Antibody mutations against catechol 2,3-dioxygenase

The target is catechol 2,3-dioxygenase from Enterobacterales, possibly one domain of it: MAVTHGVQHIGLAVSNLEESAAFFTDLLGWQEVKRREDYPAIFVKDEALTLTLWKTQTEEPVQFNRKNNVGLHHLALRVETKDGLYEILEVLKAHQVEIEFEPTLIREGPSMHMMCYEPSGIRIEFYYPG

The starting antibody Fv, numbered sequentially along each chain: VH: QVQLQESGPGLVKPSETLSLTCTVSGFKVKHLDLHWVRQAPGKGLEWLGVIKHTGNTHYNTPFTSRLTISVDTSKNQFSLKLSSVTAADTAVYYCARISKLLDDHWGQGTLVTVSS VL: EIVLTQSPDFQSVTPKEKVTITCRASQSVSTLLHWYQQKPDQSPKLLIKHASTLVSGIPSRFSGSGSGTDFTLTINSLEAEDAATYYCQQLRSYPWTFGQGTKLEIK

Predicted complex (target, then binder):
């Protein structure tokens, strides 16, 4: 039996703090729940997950790179319906979000997913389990 | 390329409803947040409100009882209705896409005069 | 409501000079502050987003700085075409608000 019970929150270092927060709040309907002016940092959540977004402390941060940097490869967010996945695609296109690939089946399905980059370049997956 | 165009009557009588349309080309309105801003002659810019792509609206405090912003996805248009107008509502009215994530797009503006 | 106060309200300026316009917010807006230029009978034109990011196509003589409550728009070498009214706008909290405007004229 595991001694932990899910994810309390995930901290992300972001280079474009207000833009990265707006990606979740303004495009995905998440709620901003806290700010720290001193770091700075912005905390956002949906019904299941809290992200804590922390501004990088340099003007020339090392970019996100899943192939070269030990750390996060991507963050996958659950989407409850197939139609919801395609709706997310259209909102992301409307806001010129960089899309790596559009909704596609995982193997033979029924799961589907898509992949994009949030404004600080962190790789975000939307996953419909089927 | 997104383009915005305001239209509607240029003259409205006091106590009536000012009604404007913002026609969008180059993208579907279903996925856009749209703001209305006005400017009285010789005065500064005044934010009126927004309809977000989620359907949520926010209105500037003086207008909460008189203002309705809506969207018609079948016509690819946004609408503004301002009820019970007075001479103080005479202004150029702009529709605009203002965003934390994108550069702005503004319509050319349309003058509405409230006069008997 | 967050009030934005610009200074000066009006300035008569000579071409080639450096011009500085300030915007003070009544409470913190983080970096969520835009600068607009508006010429007579035209729509506002976005110059600077997020306090300091120059919009594509805007001349590099324009720059912005600041965070929190104190913000500055700088025109590093004024040109005659820069005669206009300038507005700051905050995007931190609804209702969104504009500053009262700063009019620049050429001497």
């Amino acid at each position: 039996m595991a001694v932990t019970h899910g994810v309390q929150h995930i901290g992300l270092a972001v280079s474009n703090l207000e833009e990265s927060a707006a990606f979740f709040t303004d495009l995905l309907g998440w709620q901003e729940v806290k700010r720290r002016e001193d770091y700075p940092a912005i905390f956002v959540k949906d019904e299941a997950l809290t992200l804590t977004l922390w501004k990088t402390q340099t003007e020339e941060p090392v970019q996100f790179n899943r192939k070269n940097n030990v750390g996060l490869h991507h963050l996958a967010l659950r989407v409850e319906t197939k139609d919801g996945l395609y709706e997310i695609l259209e909102v992301l296109k409307a806001h010129q979000v960089e899309i790596e690939f559009e909704p596609t089946l995982i193997r033979e399905g029924p799961s589907m997913h898509m992949m994009c980059y949030e404004p600080s370049g962190i790789r975000i997956e939307f996953y419909y389990p089927g | 390329q997104v383009q915005l165009q305001e239209s509607g009557p240029g003259l409205v009588k006091p106590s009536e409803t000012l009604s404007l349309t913002c026609t969008v080309s180059g993208f579907k309105v279903k996925h856009l947040d749209l703001h209305w801003v006005r400017q009285a002659p010789g005065k500064g810019l005044e934010w009126l409100g927004v309809i977000k792509h989620t359907g949520n609206t926010h209105y500037n405090t003086p207008f909460t009882s008189r203002l309705t912003i809506s969207v018609d996805t079948s016509k690819n248009q946004f609408s503004l209705k301002l009820s019970s107008v007075t001479a103080a509502d005479t202004a150029v009215y702009y529709c605009a896409r203002i965003s934390k994530l994108l550069d702005d797009h503004w319509g050319q503006g349309t003058l509405v005069t409230v006069s008997s | 409501e967050i009030v934005l106060t610009q200074s000066p309200d009006f300035q008569s300026v000579t071409p080639k000079e450096k011009v500085t316009i300030t915007c003070r917010a009544s409470q913190s807006v983080s970096t969520l502050l835009h600068w607009y230029q508006q010429k007579p009978d035209q729509s506002p034109k976005l110059l600077i987003k997020h306090a300091s990011t120059l919009v594509s196509g805007i001349p590099s003589r324009f720059s912005g700085s600041g965070s929190g409550t104190d913000f500055t728009l700088t025109i590093n070498s004024l040109e005659a075409e820069d005669a206009a009214t300038y507005y700051c706008q905050q995007l931190r909290s609804y209702p969104w608000t504009f500053g009262q405007g700063t009019k620049l004229e050429i001497k």

All structures and outcomes here are computed, and none has been confirmed by experiment.

1. Heavy H31, in CDR-H1, rests against target E90. What is your verdict on heavy H31F: a help, a hindrance or neither?

Prediction: A help, and this mutant replaces the starting design as the reference. The phenylalanine touches target E87, E90 and V91. Its nonpolar ring probably fits well against the valine and the carbon stems of the glutamates.

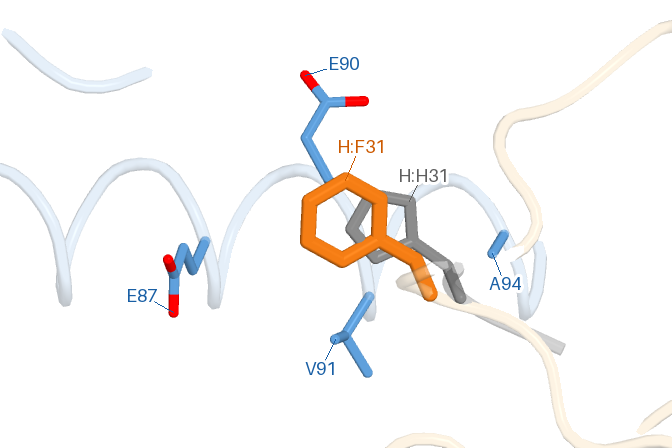
Heavy H31F, with the old side chain gray, the new one orange, and target E87, E90, V91 and A94 blue. Throughout, dashed lines are the polar contacts of just the one model drawn; the text goes by what most predictions agree on, which may be fewer bonds.

2. Heavy H53, in CDR-H2, touches target L27 and V91 and hydrogen-bonds to the L27 backbone. Is heavy H53L likely to reinforce the interaction?

Prediction: Yes, likely reinforced, and the mutation joins the reference. Leucine keeps only the V91 contact, while heavy F27 and R97 lose contacts with target K93 and A94, respectively. Leucine may suit this hydrophobic spot, but the contacts do not explain the gain.

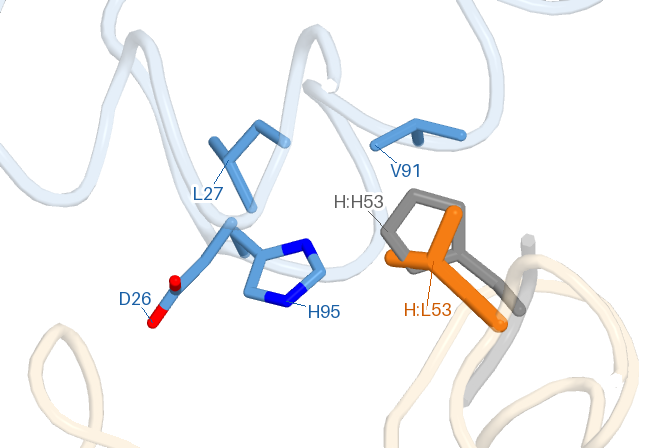
Heavy H53L with target D26, L27, V91 and H95.

3. Light S30, in CDR-L1, hydrogen-bonds to target E37. Claim: light S30K makes a better predicted binder than the reference. Agree or disagree?

Prediction: Disagree; it is expected to bind far worse, so serine stays. The mutant cannot be placed reliably on the target, which leaves the cause uncertain.

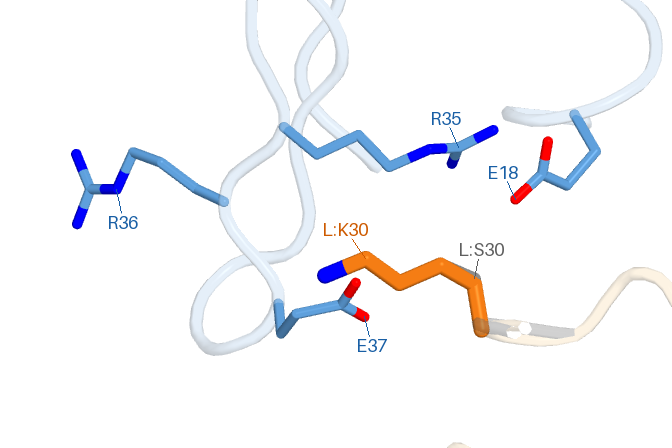
Light S30K, laid onto the reference pose, with target E18, R35 and E37.

4. Light L32, in CDR-L1, lies against target E18. Would you call light L32I a help, a hindrance or neither?

Prediction: A hindrance, and it is dropped. Isoleucine still touches E18, but heavy K100 loses its salt bridge to target D26. Branching closer to the backbone may shift how the antibody sits.

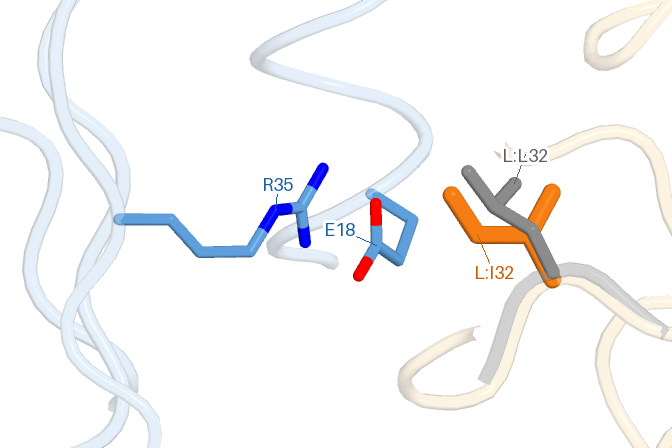
Light L32I with target E18 and R35.

5. Heavy L101, in CDR-H3, nestles among target E19, A22, L27 and H95. Is the interaction likely to be reinforced by heavy L101H?

Prediction: No, likely severely undermined, so leucine remains. No dependable model of the complex emerges. A rigid, polar ring may be a poor match for the partly hydrophobic patch that leucine covers.

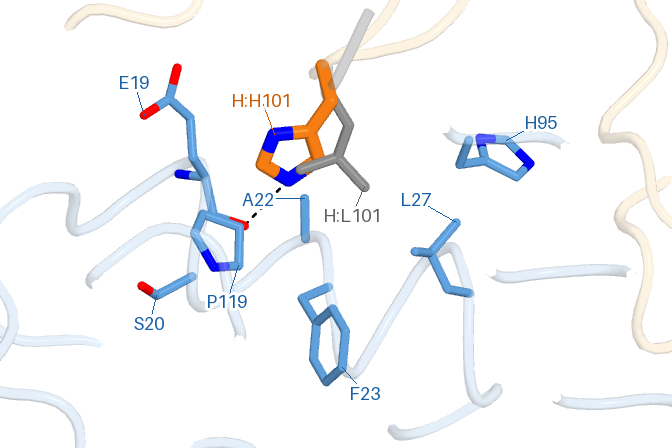
Heavy L101H with target E19, A22, L27 and H95.

6. Light S30 offers its small hydroxyl group to target E37. Claim: light S30R improves predicted binding over the reference. Agree or disagree?

Prediction: Disagree; modelled binding is far worse, and serine again stays. Arginine touches target E18, R35 and E37 and forms salt bridges with E18 and E32. However, it brings its positive charge close to target R35, and light R92 loses its own bridge to E32. Together with the lysine result, this suggests that long, positive side chains fit poorly here.

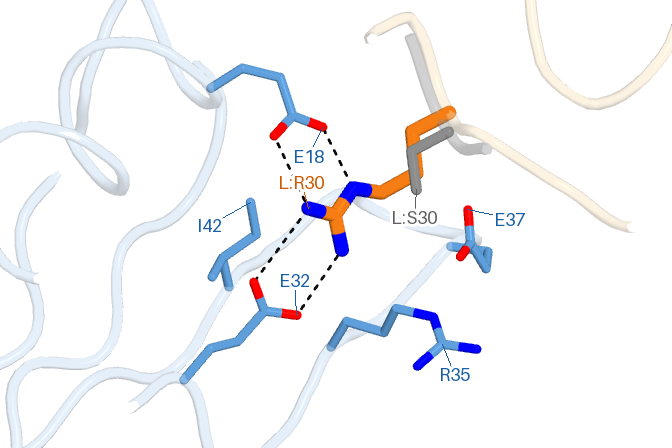
Light S30R with target E18, E32, R35 and E37.

7. Heavy L102, in CDR-H3, contacts target H95 and Q96. Could you give a verdict on heavy L102P: help, hindrance or neither?

Prediction: A hindrance, so the reference stands. Proline makes no lasting target contact, and the bridge from heavy K100 to target D26 disappears. Heavy F27, F31 and R97 gain contacts, apparently too little to replace the leucine. Proline may also distort the loop.

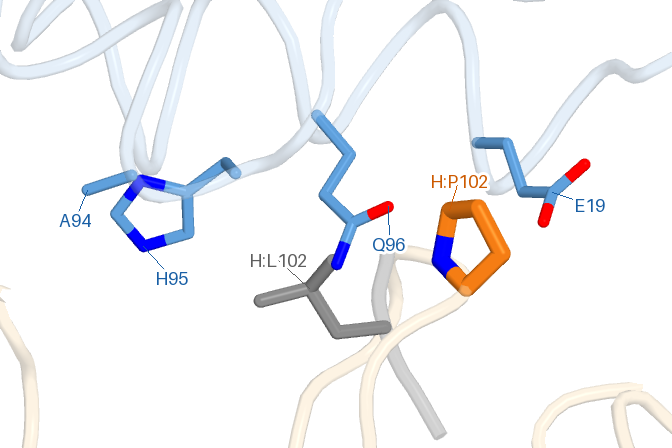
Heavy L102P with target A94, H95 and Q96.

8. Heavy K100, in CDR-H3, touches target A22 and forms a salt bridge with D26. Is heavy K100I likely to strengthen the interaction?

Prediction: No, likely weakened, and lysine is kept. Isoleucine touches target E19 and A22, and light H50 gains a hydrogen bond to E19. The salt bridge is gone, however, and removing a positive charge beside this acidic helix probably outweighs those gains.

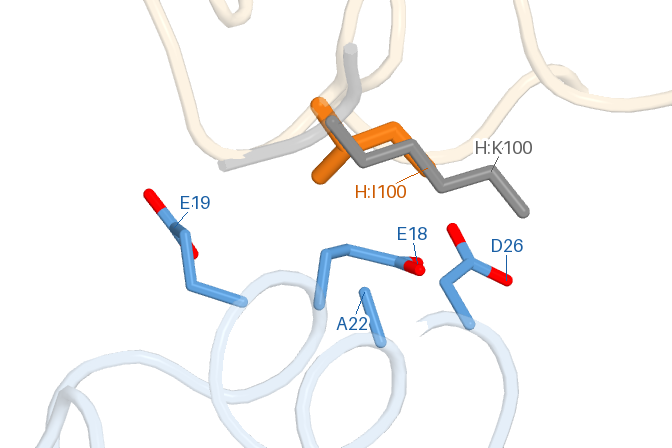
Heavy K100I with target E19, A22 and D26.

9. Light T31, in CDR-L1, only grazes target E18. Claim: the light T31R mutant is expected to bind better than the reference. Agree or disagree?

Prediction: Disagree; it comes out about equal and is not adopted. Arginine also just brushes E18, probably too loosely for the opposite charges to help. Heavy K100 loses its bridge to target D26 without evident cost, so that particular pairing seems dispensable.

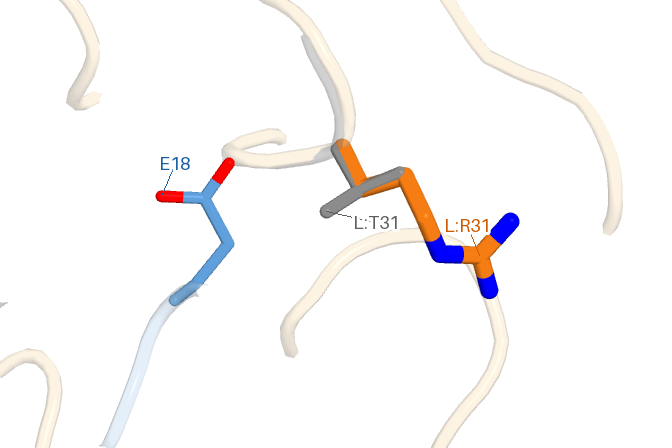
Light T31R with target E18.

10. Heavy F31 sits against target E90 and V91 in the reference. How would you judge heavy F31W: a help, a hindrance or neither?

Prediction: A large hindrance, so phenylalanine stays. Tryptophan touches target E87 and V91, and contacts change widely. Heavy K28 gains a salt bridge to target E90 and heavy T54 meets G29, but heavy K100 and light R92 lose their bridges, and heavy L102 leaves target Q96. The larger ring seems to push the antibody into a different position.

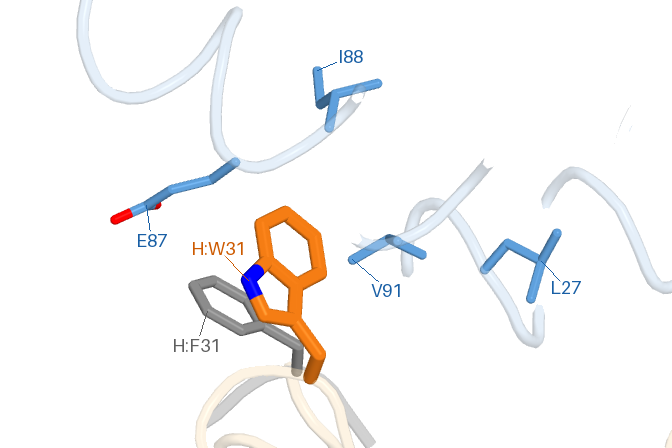
Heavy F31W, with the reference laid onto the new pose, beside target L27, E87, I88 and V91.

11. Light H50, in CDR-L2, leans on target E19. Is light H50R likely to reinforce the interaction?

Prediction: No, likely left as is, and histidine remains. Arginine keeps the contact and adds a salt bridge to E19. The cost of stripping water from both charges may cancel the benefit.

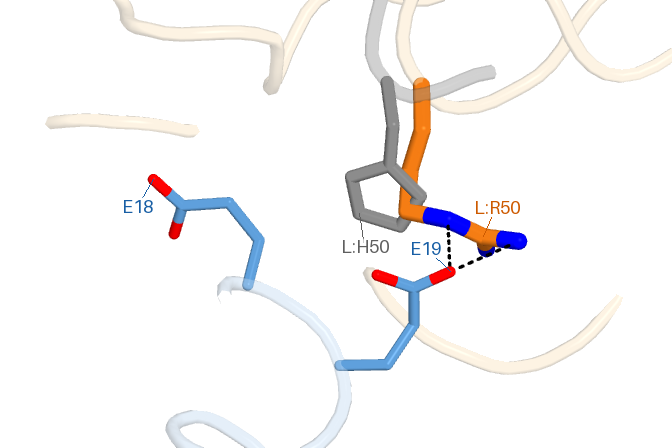
Light H50R with target E18 and E19.

12. Heavy L32, in CDR-H1, touches target A94 and H95. Claim: heavy L32F beats the reference in predicted binding. Agree or disagree?

Prediction: Agree, it is expected to bind better and becomes the reference. Phenylalanine touches the same residues, while heavy F31 now reaches target A94 and heavy K52 replaces heavy K100 as the partner of target D26. The gain may come from these surrounding adjustments more than from the ring itself.

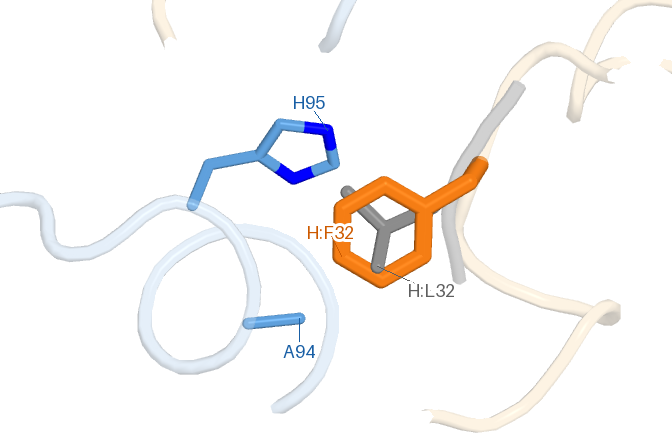
Heavy L32F with target A94 and H95.

13. Heavy T54, in CDR-H2, makes glancing contact with target G29. What is your verdict on heavy T54N: help, hindrance or neither?

Prediction: Neither, really, so threonine stays. Asparagine finds no consistent partner, and heavy K52 loses its bridge to target D26. The position is probably too peripheral for this swap to matter.

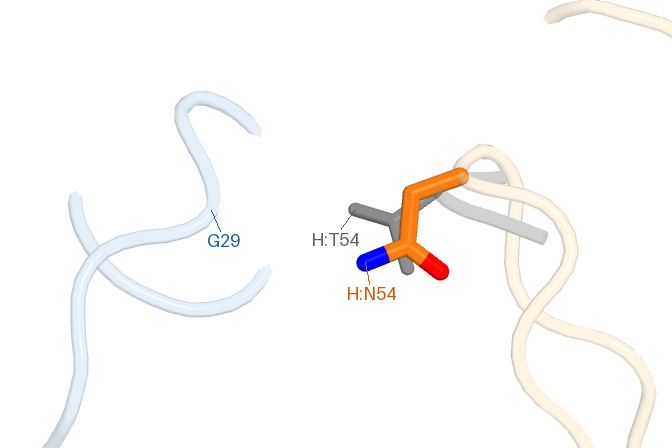
Heavy T54N with target G29.

14. Heavy F32 lies across target A94 and H95. Is the interaction likely to be reinforced by heavy F32E?

Prediction: No, likely undermined, and the mutation is dropped. Glutamate hydrogen-bonds to H95 but gives up the packing, and heavy F31 loses target A94. A negative charge is probably unwelcome against such an acidic surface.

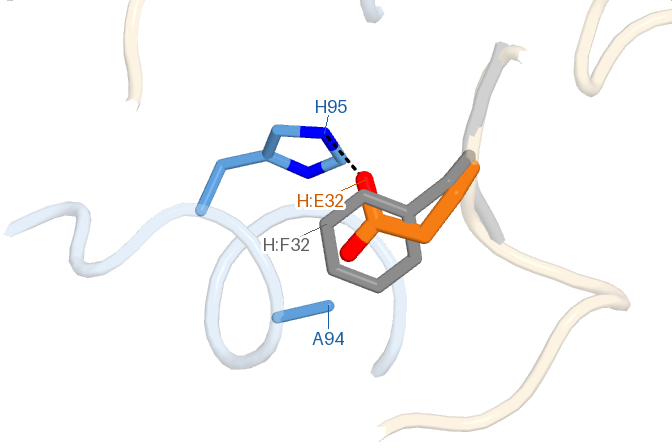
Heavy F32E with target A94 and H95.

15. Light R92, in CDR-L3, forms a salt bridge with target E32 while touching the like-charged target R35. Claim: light R92D makes a better predicted binder than the reference. Agree or disagree?

Prediction: Disagree; computed binding is worse, so arginine remains. Aspartate pairs with R35 instead of E32, light S30 gains contact with R35, and heavy K52 loses its bridge to target D26. Arginine's reach and packing appear to be worth more than relief from the repulsion.

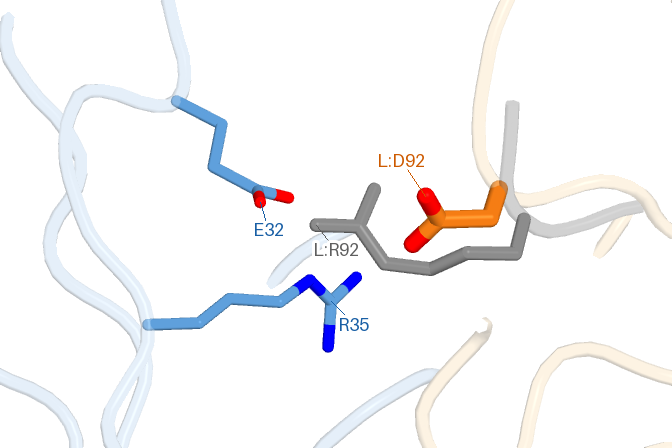
Light R92D with target E32 and R35.

16. Heavy F32 presents its ring to target A94 and H95. Is heavy F32N a help, a hindrance or neither?

Prediction: Neither, really, and the reference stands. Asparagine only skims those residues and heavy F31 loses target A94, while heavy L53 regains contact with target V91, perhaps compensating. The ring therefore seems unnecessary, which points to charge as the likelier problem with glutamate.

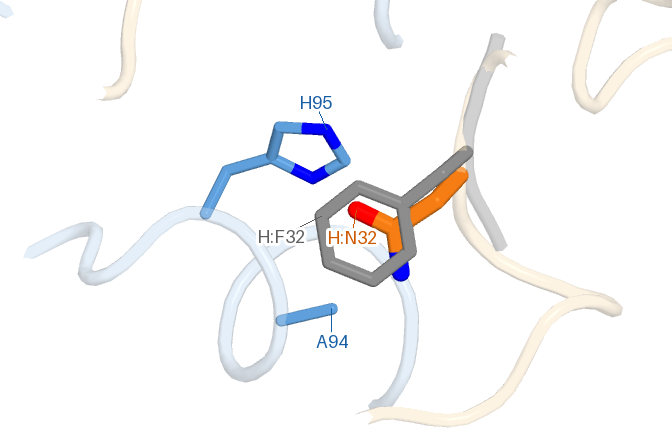
Heavy F32N with target A94 and H95.

The best design carries heavy H31F+L32F+H53L and is predicted to bind far better than the start: VH: QVQLQESGPGLVKPSETLSLTCTVSGFKVKFFDLHWVRQAPGKGLEWLGVIKLTGNTHYNTPFTSRLTISVDTSKNQFSLKLSSVTAADTAVYYCARISKLLDDHWGQGTLVTVSS VL: EIVLTQSPDFQSVTPKEKVTITCRASQSVSTLLHWYQQKPDQSPKLLIKHASTLVSGIPSRFSGSGSGTDFTLTINSLEAEDAATYYCQQLRSYPWTFGQGTKLEIK

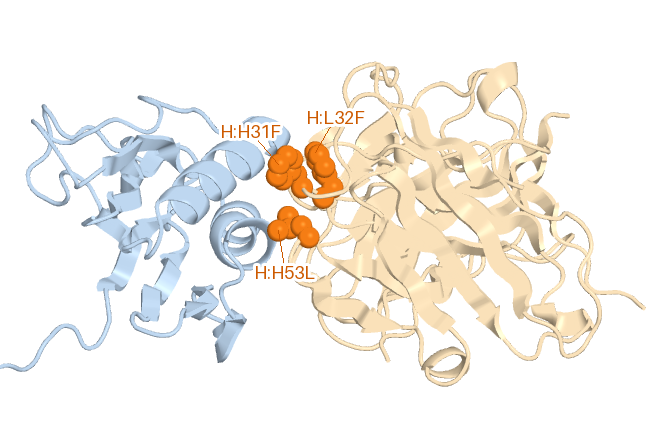
The final complex, with the target pale blue, the antibody pale orange and the mutated side chains as orange spheres.

What does this target want from a binder? The predictions favor well-fitted hydrophobic side chains against two helical stretches. Heavy F31 covers target E90, V91 and A94, heavy L102 meets target H95 and Q96, and heavy L101 covers target E19, A22 and L27. Leucine is preferred to histidine at heavy 53, although its contacts do not show why. At heavy 32, phenylalanine improves on leucine, but asparagine serves about as well.

Around this core, the predictions favor keeping lysine at heavy 100, arginine at light 92, and light S30 and L32 beside target E18. Heavy K30 and K52 pair with target E87 and D26 in the final model, though neither is tested by mutation.

The predictions argue against tryptophan at heavy 31, histidine at heavy 101, proline at heavy 102, acidic residues at heavy 32 or light 92, and long positive side chains at light 30. Although the site is acidic, none of the added positive charges improves predicted binding, even when it forms a new salt bridge.